Biochemist: How does the starting antibody Fv sit on its target, a DUF343-containing protein from Planctomycetota?

Target: MITPDILPILRCPSNGGQLTLADESLIQRVNQAIRDGNARDQLDERVTDPIEGGLINSPADRLYPIRGGIPTLIVDEAIGLTGISEAE

Starting design: VH: QVQLVQSGAEVKKPGASVKVSCKASGYTFTNSYMHWVRQAPGQRLEWMGDINPKDGETGYNQKFKGRVTITRDTSASTAYMELSSLRSEDTAVYYCARRGKGGLSSWGQGTLVTVSS VL: DIVMTQSPLSLPVTPGEPASISCRSRQSGLAPLLQQALAWYLQKPGQSPQLLIYKLSNRASGVPDRFSGSGSGTDFTLKISRVEAEDVGVYYCFQQLLIPFTFGGGTKLEIK

This is the structural model for those sequences.
Amino acid sequence: MITPDILPILRCPSNGGQLTLADESLIQRVNQAIRDGNARDQLDERVTDPIEGGLINSPADRLYPIRGGIPTLIVDEAIGLTGISEAE
Amino acid sequence: QVQLVQSGAEVKKPGASVKVSCKASGYTFTNSYMHWVRQAPGQRLEWMGDINPKDGETGYNQKFKGRVTITRDTSASTAYMELSSLRSEDTAVYYCARRGKGGLSSWGQGTLVTVSS
Amino acid sequence: DIVMTQSPLSLPVTPGEPASISCRSRQSGLAPLLQQALAWYLQKPGQSPQLLIYKLSNRASGVPDRFSGSGSGTDFTLKISRVEAEDVGVYYCFQQLLIPFTFGGGTKLEIK
């Protein structure tokens, strides 16, 4: 379980970068991309399930989804943020 | 071909500082975290910290309690590690290493720092 | 700090025989995440470390297929199916999940 005291020392399994919580605006943009069929994971497969939150890596190129309060820190399931984060 | 070339060996007295450089080539310098790892004679490898060269954010091993400072110069594709208030137990080989897809895939040649009175 | 405990500390091996090196953590609540961040390095005499295995079981580029990594829970294993003279050196496991990132104590592989 990822707790608030672990998050500051936790590193992204993909690039080793720092992880931060996605803000509400980014969550809304990611969920819109999911609804529009435009969200892809790292295997280039369409993401179909909405998210309740996310952990973003530095430099914010991918998001690890949080669903049901449970973060998915699985490299292949991370949602690509290219095109989504640029819409800011 | 990725290369990390470090500055030469140094001899320091206790209480001094040392700054080791690591010049990178063969990849886009700002796309990969740069790490610093040291190894005292006969001892295990010890992670000191890292830097994201894109924005300069660092992570440190708190064992060093602010004695270590990691920086970079993006225009020179070079990372730096400075260790202050040197002690004899800081005698070690200091390595820079680039984070690849899942590990430290490229390593510098090492810089021996000897701290003696 | 996550402590990575390696065994054995010294491993004399007859050429052509298999070798097995163990690395263990007590962070069982983080086991699935730790497995994704587990790497193995070889430091040959007089050389910089080189990456052998990342993300538990993936061989780095150029690493022969006689090297394999595996794990169950927080127990991790590096195996060499057939040891060769060039395999001599010190093997380290390494976790890249929580800072400070930590190496195991090392296993020195020697030809006997």

Structural biologist: All structures and binding outcomes here are predictions from modelled interfaces, not measurements. Numbering is sequential along each chain; binder residues are labelled heavy or light, and unlabelled ones are the target's.

The Fv grips the loop around R11, which forms a salt bridge with heavy D50 and rests against light F101. Light L97, light L98 and light I99 cover I9 through R11, while heavy R99 and heavy Y33 meet the stretch from P13 to G17. Light L33 touches I2 and L73, and light Q36 lies along L73 through V75.

Biochemist: What does the first trial, heavy G59Y + heavy G100Y + light Q96W, do?

Structural biologist: Heavy G59 and light Q96 graze R11, and heavy G100 grazes S14. Predicted affinity falls sharply. No reliable pose emerges; perhaps these sites lack room for three aromatic rings.

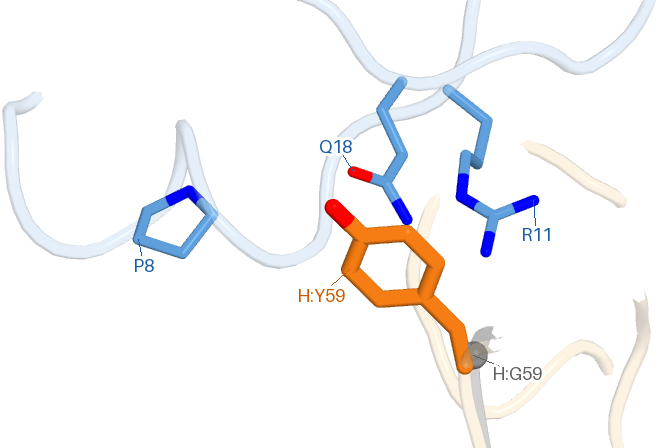
Heavy G59Y overlaid near R11 and Q18, with the old residue gray, the new orange and the target blue. Throughout, dashed lines are the polar contacts of just the one model drawn; only those that persist from model to model count as bonds in the text.

Biochemist: And heavy G59W + light Q96Y + light F101R?

Structural biologist: All three original residues border R11, light F101 most closely. The predicted loss is large, and the placement uncertain. An added arginine may repel R11.

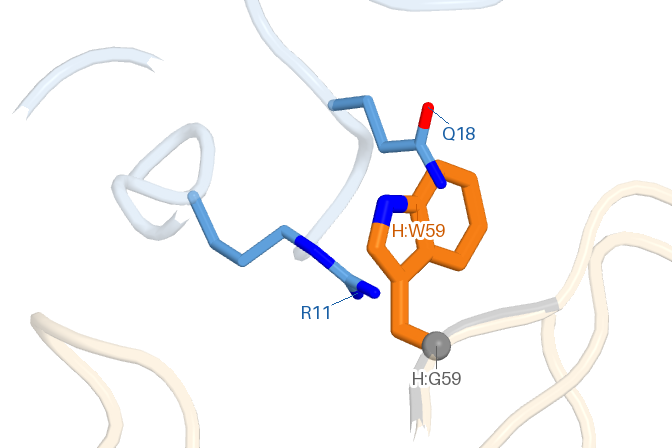
Heavy G59W overlaid near R11 and Q18.

Biochemist: What about heavy Y33L + heavy D50L + light L33W?

Structural biologist: These alter the G17 contact, the R11 salt bridge and the packing against I2 and L73. Predicted affinity drops steeply, with no dependable pose. Leucine cannot balance R11's charge, which may contribute.

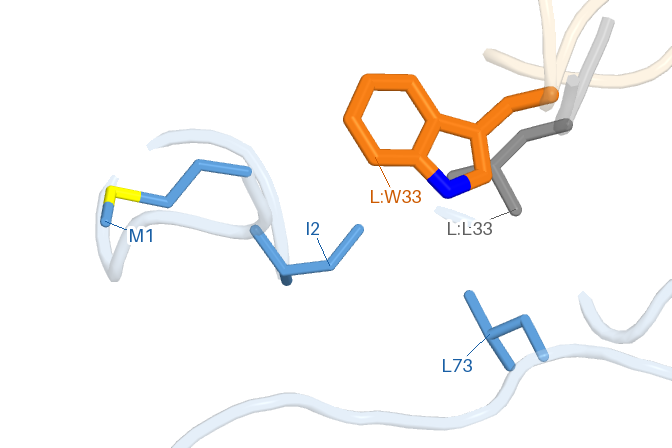
Light L33W overlaid near M1, I2 and L73.

Biochemist: Heavy D50G + heavy K54R + light L98I?

Structural biologist: Heavy D50 pairs with R11, heavy K54 brushes P59, and light L98 covers I9 and L10. This is a large predicted loss. The geometry is unresolved, but the missing carboxylate is again a suspect.

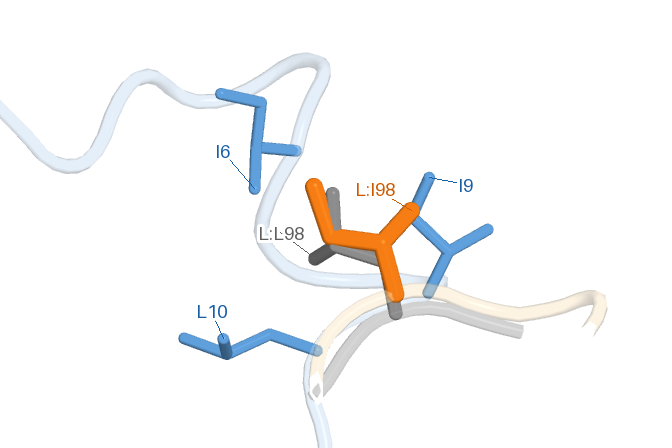
Light L98I overlaid near I6, I9 and L10.

Biochemist: How does heavy D50Y + heavy E57K + light I99L fare?

Structural biologist: Heavy D50 holds R11, and heavy E57 skims Q18. Light I99 touches I9 and R11, with a backbone hydrogen bond to I9. Predicted affinity falls. No pose is trustworthy, though removing two acids and adding lysine plausibly disfavors R11.

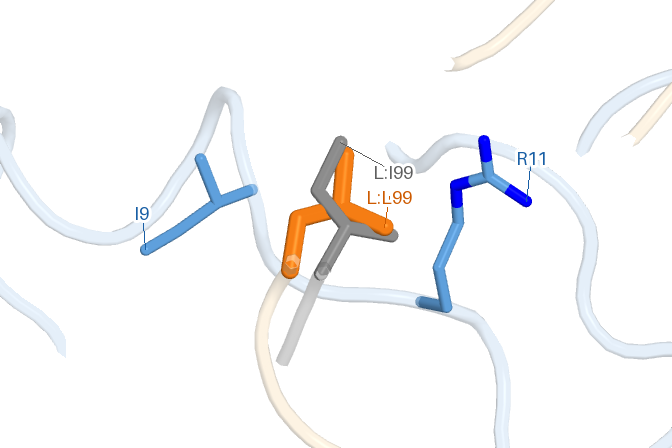
Light I99L overlaid near I9 and R11.

Biochemist: And heavy K101R + light Q96E + light I99L?

Structural biologist: Heavy K101 brushes P13 and S14, while both light residues border R11. There is a predicted gain, making this the running best. The swapped positions keep their contacts, so those don't explain it; glutamate might attract R11 from a distance. Light I99L is evidently tolerable here.

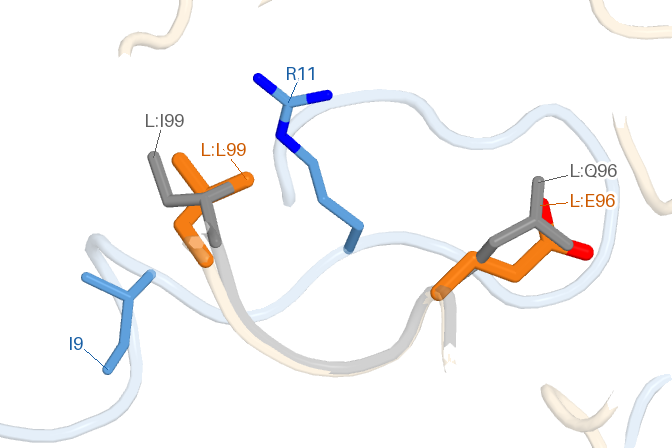
Light I99L and light Q96E beside I9 and R11.

Biochemist: From there, heavy Y33F + light L97Y + light L98Y?

Structural biologist: Heavy Y33 touches G17 and now hydrogen-bonds to S58's backbone. The leucines cover I9 and L10, light L97 also pairing with R11's backbone. Predicted affinity falls a long way, leaving no credible pose. The lost hydroxyl or bulkier light-chain residues could be responsible.

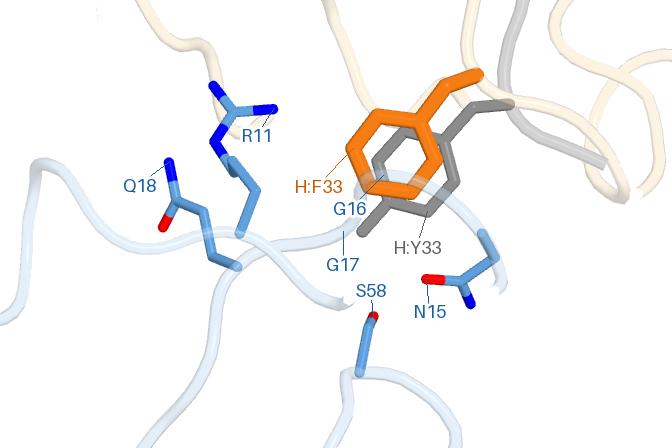
Heavy Y33F near G17, Q18 and S58.

Biochemist: What happens with heavy R99Q + heavy S105D + light L99I?

Structural biologist: Heavy R99 hydrogen-bonds to the P13 and S14 backbone and touches N15. Heavy S105 has no lasting contact; light L99 meets I9 and R11. A large predicted loss follows, without a settled pose. Glutamine may be too small to cover that loop.

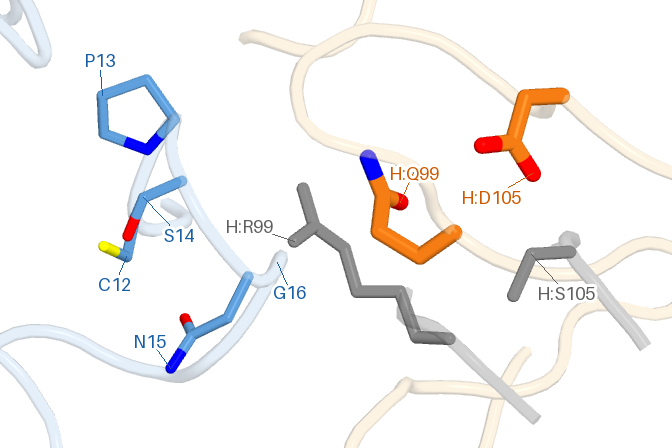
Heavy R99Q and heavy S105D, shown with P13, S14 and N15.

Biochemist: Heavy Y33F + heavy E57S + heavy G100I?

Structural biologist: The tyrosine engages G17 and S58, while the others skim Q18 and S14 respectively. Predicted affinity drops sharply. The arrangement is uncertain; as in the first trial, heavy position 100 may need glycine's small size or flexibility.

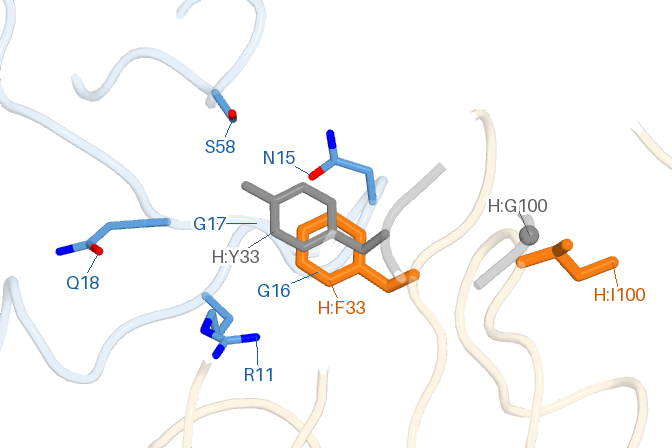
Heavy Y33F and heavy G100I, shown with N15, G17 and S58.

Biochemist: What of heavy N52T + light L98R + light L99F?

Structural biologist: Heavy N52 grazes S58 and P59, and the leucines hold I9 through R11. The predicted loss is large, and the pose changes. Heavy T52 has no stable contact. Light F99 lies along P13 through G16, giving up the I9 backbone bond. Light R98 bonds to I9's backbone but presses against R11, probably at the cost of charge repulsion.

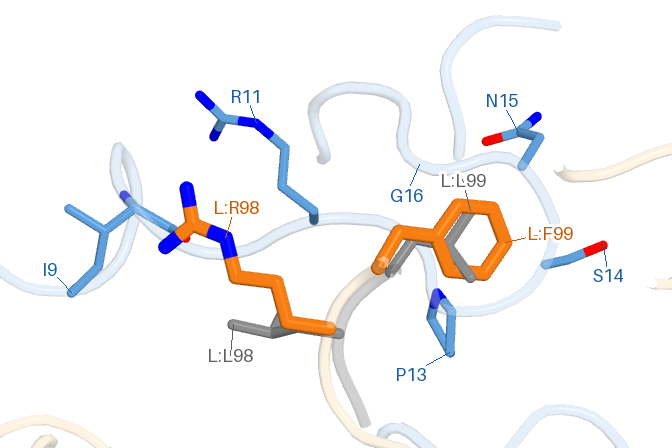
Light L99F and light L98R near I9, R11 and P13 through G16, with the earlier binder overlaid.

Biochemist: And heavy R99W + light E96Q + light L97R?

Structural biologist: Heavy R99 holds P13 through N15, light E96 skims R11, and light L97 meets L10 and R11's backbone. Predicted affinity rises, and this becomes the running best.

Heavy W99 bonds to S14's backbone and lies across S14, N15 and G16. Light R97 keeps the leucine's contacts, reaches P13 and L73, and adds a hydrogen bond to R11's backbone. Light Q96 makes no steady contact. Elsewhere, light P32 meets M1, light L33 trades I2 and L73 for M1 and P71, and light Q36 loses its L73 bond. A broad ring probably suits this exposed backbone, while arginine offers both a nonpolar stem and a hydrogen-bonding tip.

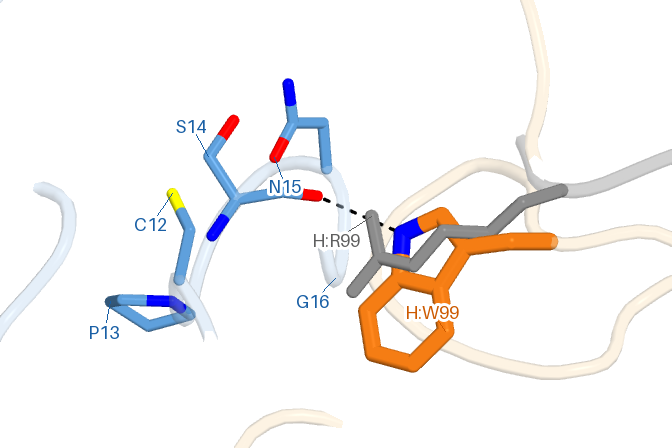
Heavy R99W beside S14, N15 and G16.

Biochemist: Next, heavy W99Q + light R97L + light L99V?

Structural biologist: That replaces the tryptophan and arginine just described, plus the leucine against I9 and R11. Predicted affinity falls steeply. No convincing pose remains; three smaller side chains may cover too little of the loop.

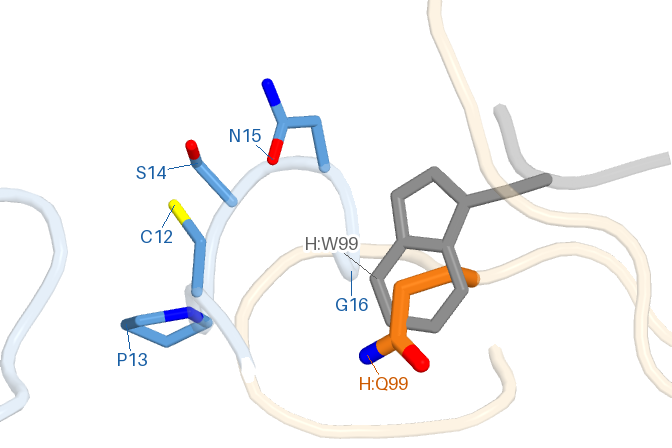
Heavy W99Q beside S14, N15 and G16.

Biochemist: What does heavy Y33W + heavy S105D do?

Structural biologist: The tyrosine rests on G17; the serine has no consistent partner. A predicted gain makes this the running best. Heavy W33 spans R11 and G17, although heavy W99 loses its packing against S14. Heavy D105 remains unengaged, so the wider ring is the likelier cause, but neither swap is tried alone.

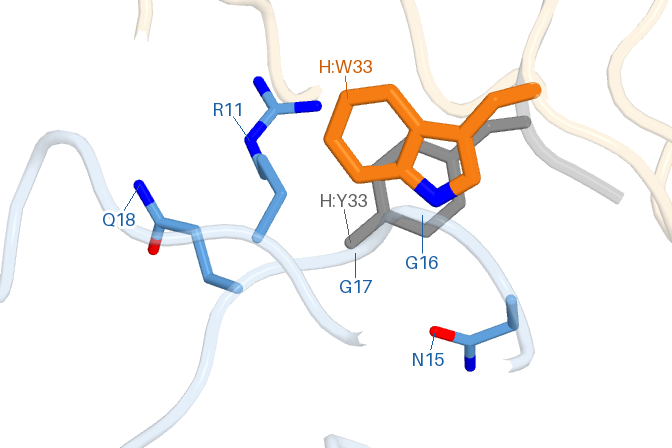
Heavy Y33W beside R11 and G17.

Biochemist: Heavy D50E + heavy G59S?

Structural biologist: The aspartate pairs with R11, which the glycine just brushes. The result is a large predicted loss, with no clear pose. Charge is preserved, so the acid's reach or crowding near R11 may matter.

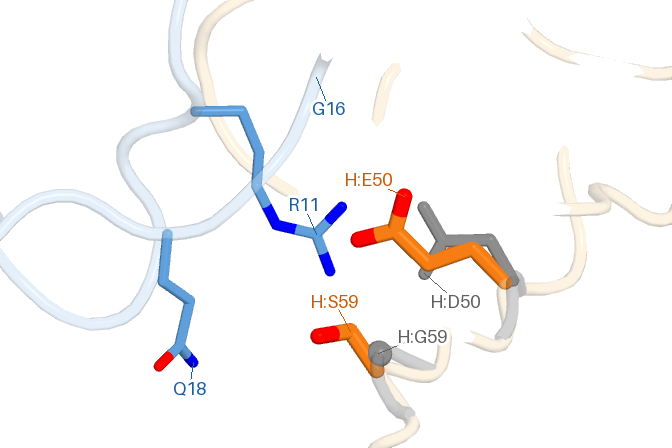
Heavy D50E and heavy G59S overlaid near R11, G16 and Q18.

Biochemist: How about light L33K + light R97I + light L98P?

Structural biologist: Light L33 touches M1 and P71, light R97 spans L10, P13 and L73, and light L98 covers I9 and L10. Predicted affinity falls greatly. Light K33 only skims L73 and I74, and light P98 hardly reaches I9 and L10. Light I97 retains just L73 and the R11 backbone pairing. New contacts elsewhere with Q18, P13 and V75 apparently cannot offset the lost hydrophobic packing.

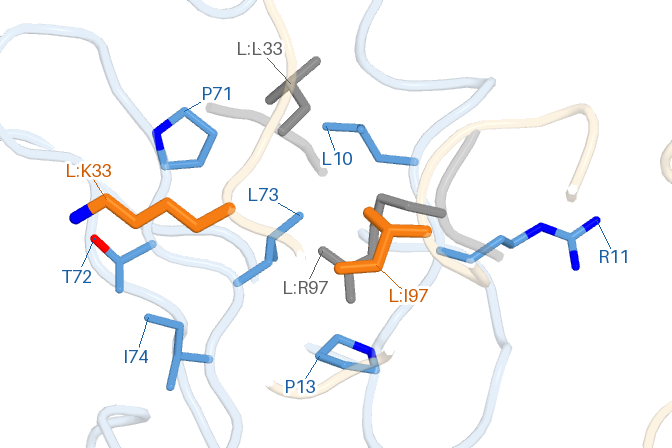
Light R97I and light L33K near L10, P13, P71 and L73.

Biochemist: Light L98Y + light L99F + light F101Y?

Structural biologist: Together the existing residues enclose I9 through R11. The predicted loss is large and the placement unreliable. Bigger side chains may overfill this patch.

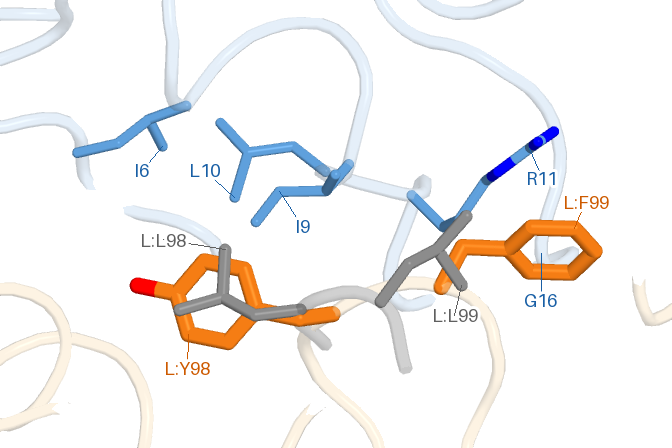
Light L99F and light L98Y near I9, L10 and R11.

Biochemist: And heavy E57T + light R97I + light L99V?

Structural biologist: Heavy E57 grazes Q18, while light R97 and light L99 pair with the backbones of R11 and I9. Predicted affinity falls. Heavy T57 and light V99 keep their predecessors' contacts, but light I97 loses L73 and the extra R11 bond, and light L33 leaves M1 and P71. Those losses seem to outweigh new heavy-chain contacts with Q18 and S58.

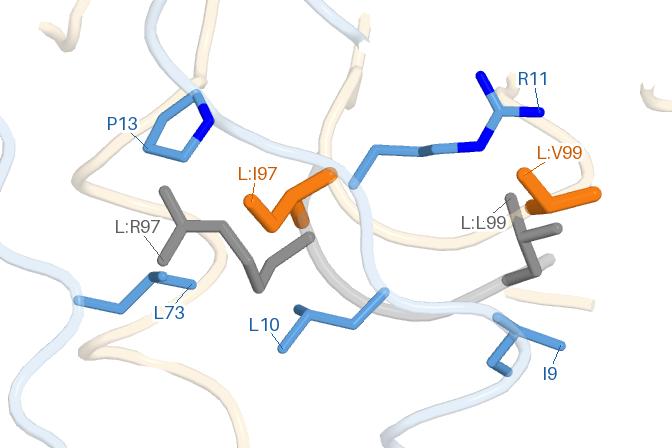
Light R97I and light L99V near I9, R11 and L73.

Biochemist: Which design is best overall?

Structural biologist: The one carrying heavy Y33W + heavy R99W + heavy K101R + heavy S105D + light L97R + light I99L. It shows a large predicted gain over the start, with a confidently modelled interface.

Final design: VH: QVQLVQSGAEVKKPGASVKVSCKASGYTFTNSWMHWVRQAPGQRLEWMGDINPKDGETGYNQKFKGRVTITRDTSASTAYMELSSLRSEDTAVYYCARWGRGGLDSWGQGTLVTVSS VL: DIVMTQSPLSLPVTPGEPASISCRSRQSGLAPLLQQALAWYLQKPGQSPQLLIYKLSNRASGVPDRFSGSGSGTDFTLKISRVEAEDVGVYYCFQQRLLPFTFGGGTKLEIK

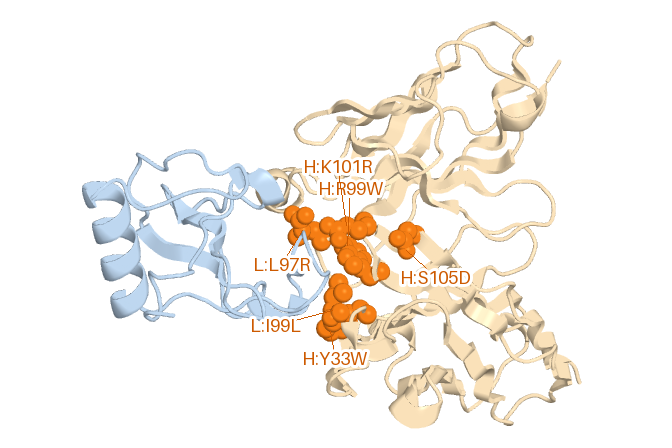
The final complex, with the target pale blue, the binder pale orange and side chains that differ from the start as orange spheres.

Biochemist: So what does this target want?

Structural biologist: The predictions favor surrounding R11 with a short acid at heavy 50 and aromatic rings at heavy 33 and light 101. They favor tryptophan at heavy 99 along S14 through G16, arginine at light 97 for packing and backbone hydrogen bonds, and leucines at light 98 and light 99 over I9 through R11. Light L33 adds nonpolar contact with M1 and P71.

They disfavor replacing heavy D50, enlarging heavy G59 or heavy G100, putting aromatics at light 98 or light 99, and bringing positive charge toward R11's side chain. Because the swaps come in groups, each single-position preference remains an inference.